A nanobody against N-(5'-phosphoribosyl)anthranilate isomerase from Clostridium bornimense

Target sequence: MKIKICGIKEKEHVALLEELKVDYVGFVFCDSKRKITIEKAKEISCDYKNIKKVGVFQNNSKEFILKAYNEVGLDFVQLHGNEPVEFVENLQIPVIKAFNLRDKDSINKITQYKNIANLAGYLVDGAKGGSGEVFQWNWLKELSDDIREKLFLAGGINEENLEKAMQEVKPKVIDLSSYLEVNGVKSSQKIKRFMNKVKELKERGY

Starting nanobody sequence: DVQLVESGGGLVQPGGSLRLSCAASESLTDMNIMAWYRQGPGEQRELVAVILSPDDTNYADSVKGRFTISRDNAKNMVYLLMSNLRPEDTAVYYCNRGGKEPWGQGTQVTVSS

The site on the target consists largely of loops, including K49 to I51, G73 to D75, Q92 to P94, N115 to A120 and the loop carrying K172. Strands supply K2, K52 and F76, and helices supply Y69, N70 and K150. Residues are numbered sequentially along each chain, with no antibody numbering scheme. All structures and outcomes described here are computational predictions, and none comes from an assay.

In the starting design, the binder's CDR1 meets target D75 through N32 and I33, and I33 also rests against target F76 and P94. In CDR2, binder L52 packs against target K52 and F76, binder D56 forms a salt bridge with target K172, and binder N58 hydrogen-bonds to target K150 and to the backbone of A117 and L119. In CDR3, the backbone of binder G98 hydrogen-bonds to target Y69, while binder K100 lies against that tyrosine and bonds to the backbone of target L74. The framework takes part too: binder Y37 and L47 both bond to target Q92, L47 touches target A117 and N118, and binder D61 touches target N115. Each variant below carries one mutation in the binder and is compared with the best design so far.

The first variant, D56R in CDR2, underperforms the starting design in silico by a wide margin. The aspartate pairs with target K172, whereas the arginine places a positive charge near that lysine. It does reach target E149, packing against it and bonding to its backbone, but binder N32 and I33 stop packing against target D75, and binder L52 leaves target F76. Turning an attraction into a repulsion is the likely cause, and the aspartate stays.

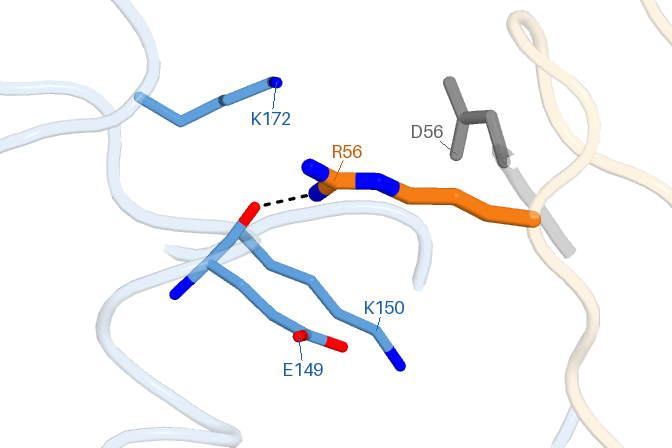
D56R is shown with the old side chain in gray, the new one in orange, and target residues E149, K150 and K172 in blue. Here and below, any dashes link polar atoms that lie close in one sampled model; the text counts only contacts that most of the models share.

G98L, in CDR3, is expected to reduce affinity. The leucine keeps the backbone hydrogen bond to target Y69 and adds a contact with target P94. Elsewhere, binder M31 settles against target N50, I51 and K52, while binder N32 and I33 lose their hold on target D75. These changes in CDR1 suggest that the binder shifts to accommodate the larger side chain, at a cost the added packing does not repay. The starting design remains the best so far.

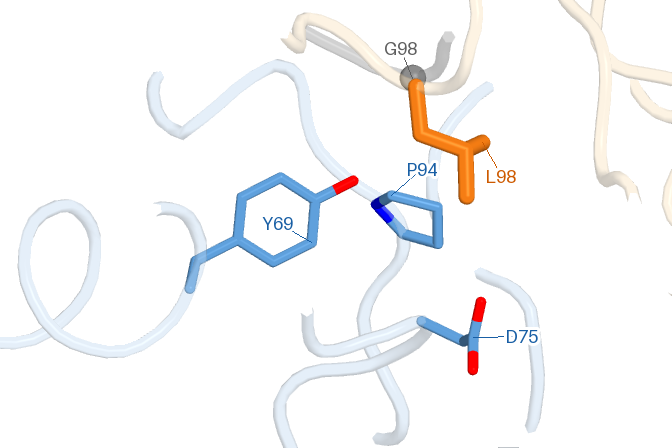
G98L is shown with target Y69, D75 and P94.

With M31L, in CDR1, computed binding goes up. The methionine has no consistent contact with the target, while the leucine packs against target N50. Binder L52 also gains a backbone hydrogen bond to target K52, although binder N32 gives up both its hydrogen bond and its packing with target D75. Leucine is shorter and less flexible than methionine, so it may settle more readily at this edge of the site. M31L is carried forward, and this becomes the best design so far.

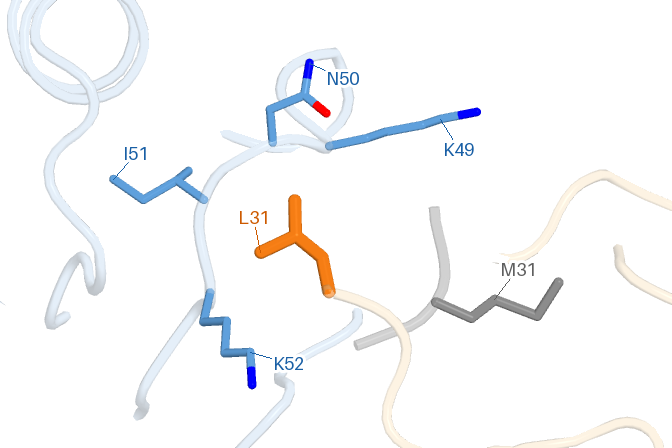
M31L is shown with target K49, N50, I51 and K52, with the old binder superimposed on the new pose.

On that background, G98E is computed to be strongly unfavorable. The backbone bond to target Y69 survives, but the glutamate presses against target D75, bringing two negative charges together. Binder L52 also loses its contact with target F76. Charge repulsion probably adds to the difficulty of fitting a long side chain where there was none, and the mutation is dropped.

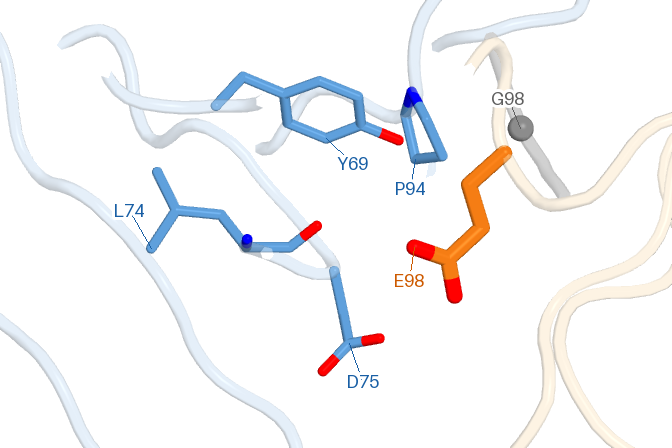
G98E is shown with target Y69, L74, D75 and P94.

V50R, in CDR2, sends computed binding sharply down. The valine only grazes target A117. The arginine extends far enough to pack against target A120, but its charge ends up close to target K150. Binder I33 loses its contact with target D75, and binder L52 loses both its backbone bond to target K52 and its packing on F76. As at binder position 56, a positive charge appears to sit poorly beside a target lysine, though the extra bulk may also contribute. The valine is kept.

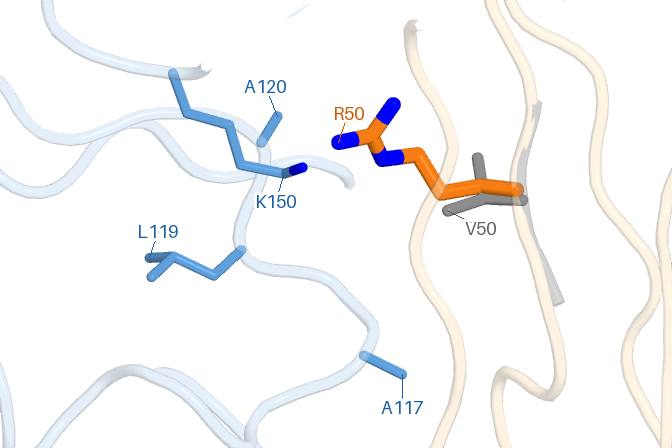
V50R is shown with target A117, L119, A120 and K150.

The next variant, G98N, is expected to hurt considerably. The asparagine retains the backbone bond to target Y69, adds another hydrogen bond to that residue and one to the backbone of target D75, and touches target P94. Meanwhile binder K100 loses two interactions it has in the M31L design, a hydrogen bond to the backbone of target G73 and a salt bridge with target D75. The asparagine may be crowding its neighbor, and new hydrogen bonds gain little when they merely replace bonds to water. Glycine stays in place.

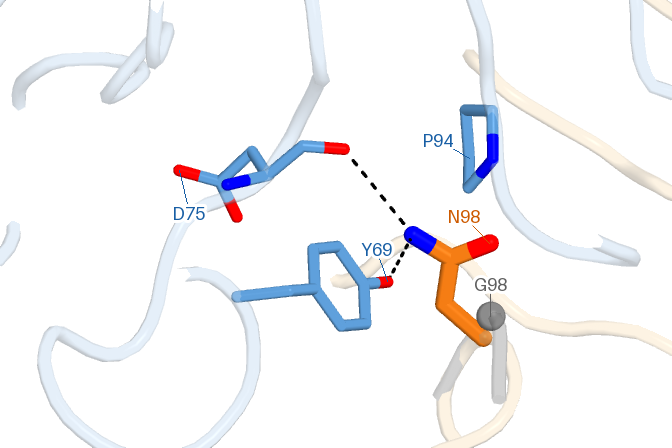
G98N is shown with target Y69, D75 and P94.

G98L, now made in the design that carries M31L, underperforms heavily in silico. As before, the leucine keeps the backbone bond to target Y69 and packs against target P94. This time binder I33 loses its own contact with P94, and binder Y37 stops packing against target Q92. The leucine therefore seems to displace existing packing. The particular losses differ between the two backgrounds, but the direction of the outcome is the same, and the M31L design is still the best so far.

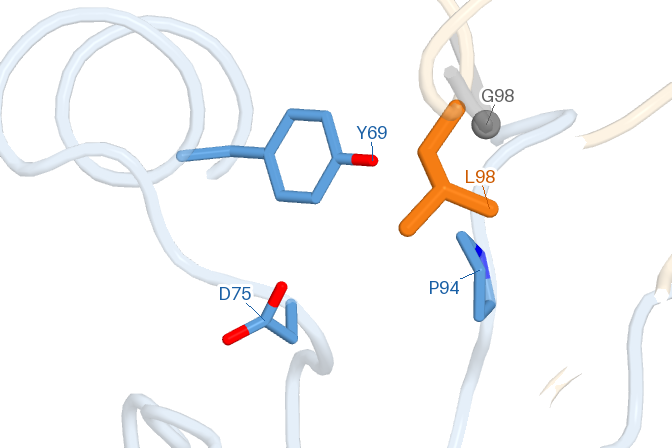
G98L, on the M31L background, is shown with target Y69, D75 and P94.

L52F, in CDR2, is expected to enhance affinity. In the best design so far, the leucine makes a backbone bond to target K52 and packs against target F76, P94 and A120. The phenylalanine preserves all of this and also reaches target N118 and L119. A broad aromatic ring plausibly fills this largely nonpolar patch more completely. Binder K100 loses its bond to the target G73 backbone and its salt bridge with D75, so that loss alone is unlikely to explain the G98N result. L52F joins M31L in the best design so far.

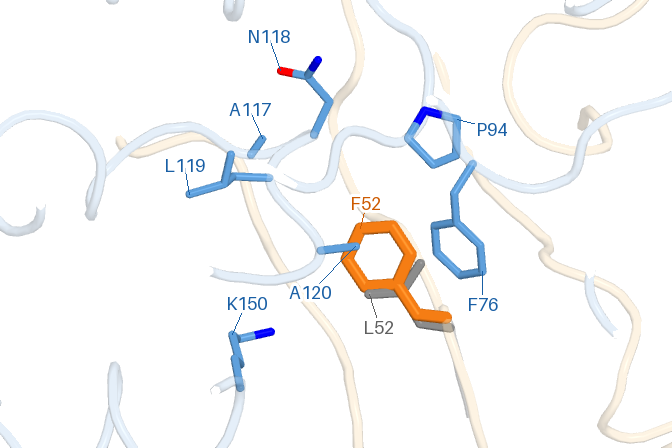
L52F is shown with target F76, P94, A117, N118, L119, A120 and K150.

Added to these two mutations, G98V is computed to be unfavorable. The valine keeps the backbone bond to target Y69 and packs against target I93 and P94. Binder R45 gains a backbone bond to target Q92, and binder N58 gains a bond to the backbone of target I116. With only gains in view, the contacts do not explain the result. A branched side chain may restrict a loop shape that glycine adopts easily. The mutation is not kept.

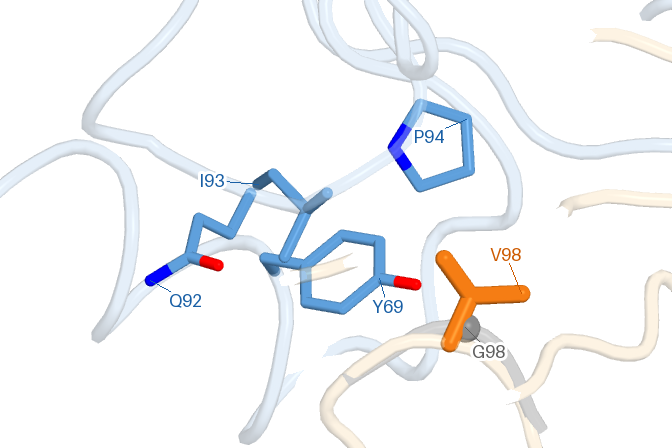
G98V is shown with target Y69, Q92, I93 and P94.

K100R, in CDR3, leaves computed binding about where it was. Like the lysine, the arginine lies against target Y69 and bonds to the backbone of target L74, and it adds a hydrogen bond to Y69. Both side chains offer a long stem and a positively charged tip, which probably lets them do the same job. The extra bond brings no clear predicted benefit, so the lysine stays.

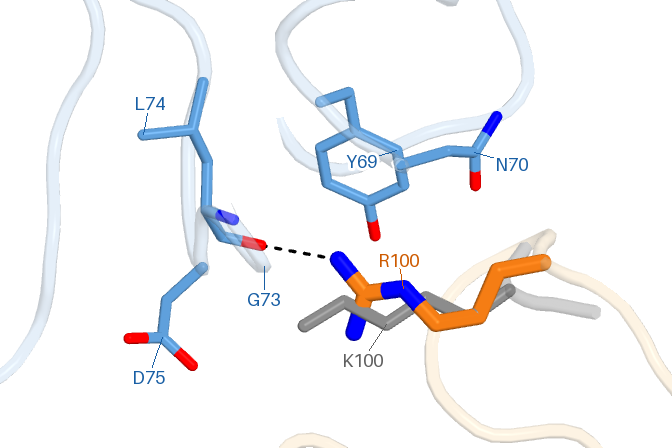
K100R is shown with target Y69, N70, G73, L74 and D75.

R97S, also in CDR3, performs much like the best design so far in silico. Arginine and serine alike make only marginal contact with target Y69. Removing a large charged side chain with so little effect suggests that it contributes little to this interface. The design keeps its arginine.

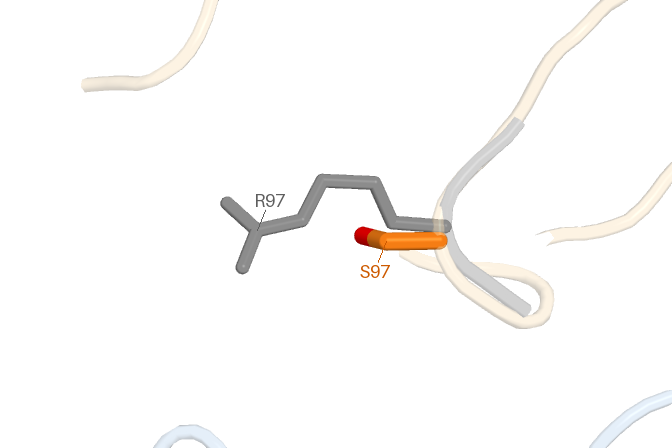
R97S is shown alone, as no target residue is near enough to be drawn.

With F52Q, computed binding goes down. The glutamine still touches target F76 and forms a hydrogen bond to the backbone of target A120, and binder T57 gains a backbone bond to target K150. However, the phenylalanine's packing against target P94, N118, L119 and A120 is gone, as is its backbone bond to target K52. Together with the leucine result, this suggests that nonpolar coverage matters more here than added polar bonds. Phenylalanine is retained.

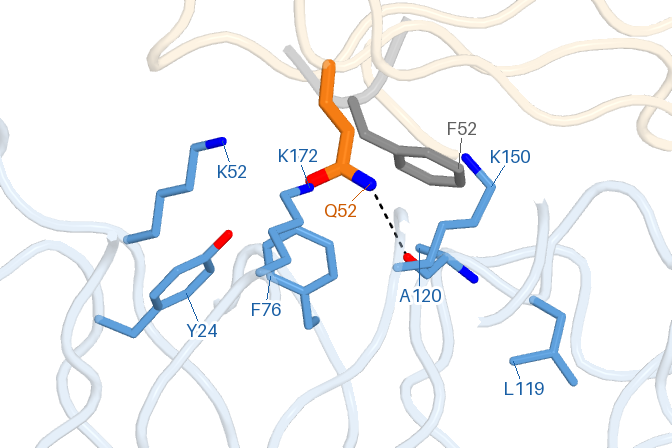
F52Q is shown with target Y24, K52, F76, L119, A120, K150 and K172.

N58V, in CDR2, is expected to reduce affinity substantially. The asparagine packs against target A117 and hydrogen-bonds to target K150 and to the backbone of A117 and L119. The valine side chain can make none of these bonds and only packs against target A120. Binder F52 also loses its backbone bond to target K52 and its contacts with N118 and L119. The asparagine thus appears to anchor CDR2 to the target loop and help position the aromatic ring, and it stays.

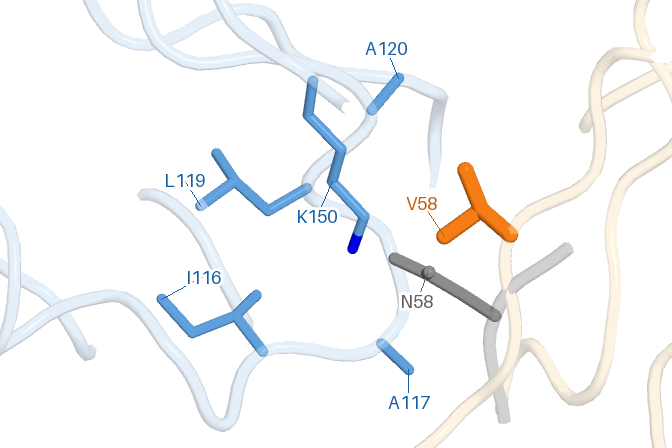
N58V is shown with target I116, A117, L119, A120 and K150.

K100S is expected to hurt. The serine barely reaches target Y69 and N70, so the lysine's packing on Y69 and its bond to the backbone of target L74 both disappear. Binder E101 picks up a contact with target N70, apparently too little to compensate. Since arginine is tolerated here and serine is not, the position seems to need length, positive charge or both. The lysine is kept.

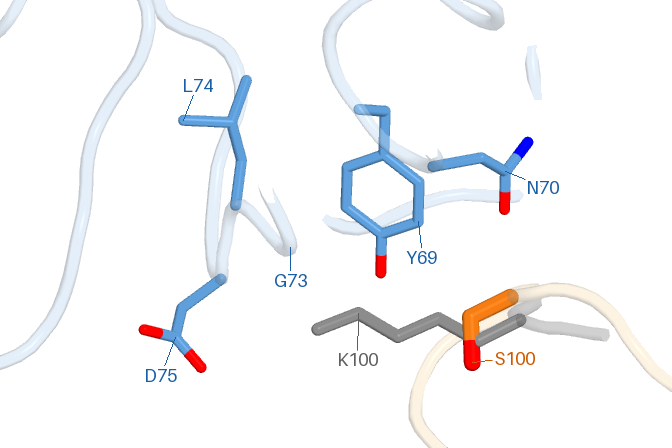
K100S is shown with target Y69, N70, G73, L74 and D75.

G98A makes no appreciable difference to computed binding. The alanine maintains the backbone bond to target Y69 and touches target P94, with no contact changes elsewhere. A methyl group seems to fit where the larger side chains do not, so glycine's flexibility is probably not essential. With no predicted gain, the mutation is not carried forward.

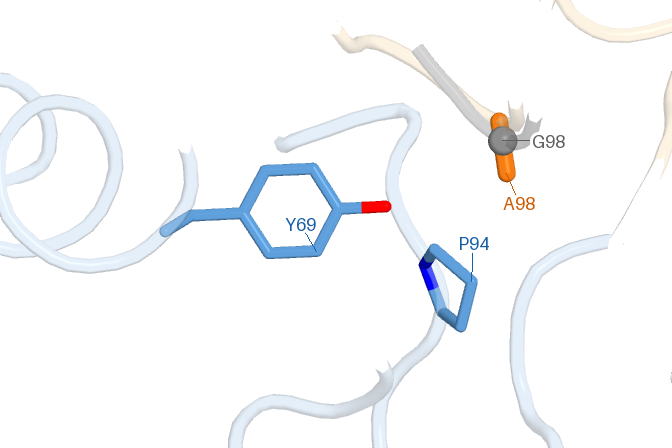
G98A is shown with target Y69 and P94.

The best design overall carries M31L and L52F. It outperforms the starting design in silico by a large margin, and its interface is predicted with confidence. In this model, binder L31 packs against target N50 and K52, and binder D56 forms salt bridges with both target K150 and K172.

Final nanobody sequence: DVQLVESGGGLVQPGGSLRLSCAASESLTDLNIMAWYRQGPGEQRELVAVIFSPDDTNYADSVKGRFTISRDNAKNMVYLLMSNLRPEDTAVYYCNRGGKEPWGQGTQVTVSS

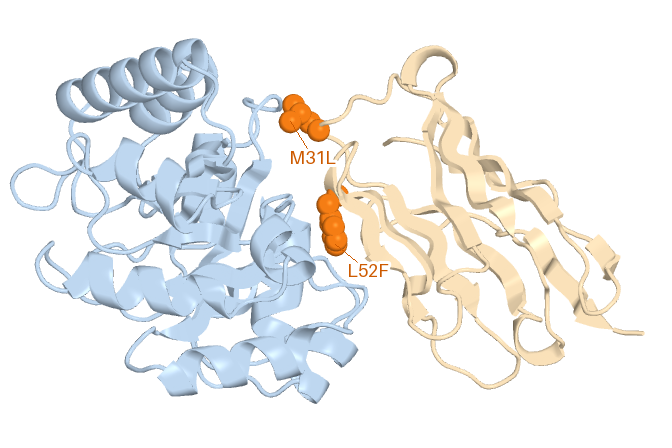
The whole final complex is shown with the target in pale blue, the binder in pale orange, and the side chains that differ from the start, L31 and F52, as orange spheres.

For this target, the predictions favor a binder with a large nonpolar side chain at position 52, covering target F76, P94 and N118 to A120. Phenylalanine does better there than either leucine or glutamine. Nearby, they favor asparagine at binder position 58 to bond with the target's loop backbone, and aspartate at 56 to meet target K150 and K172. In CDR1, leucine is preferred to methionine at 31, beside target N50. Binder I33, Y37 and L47 contact the target in both the starting and final designs, but they were never mutated, so their preferences are unknown.

In CDR3, the predictions favor lysine or arginine at binder position 100, long enough to lie along target Y69 and reach the L74 backbone, while position 97 tolerates serine as well as arginine. Position 98 bonds to target Y69 through its backbone and is best kept as small as glycine or alanine. They argue against anything larger there, especially an acid beside target D75, and against arginine at binder positions 50 and 56, near the target's lysines. They also argue against trading away the ring at 52 or the hydrogen bonds at 58, even when the replacement makes new contacts of its own.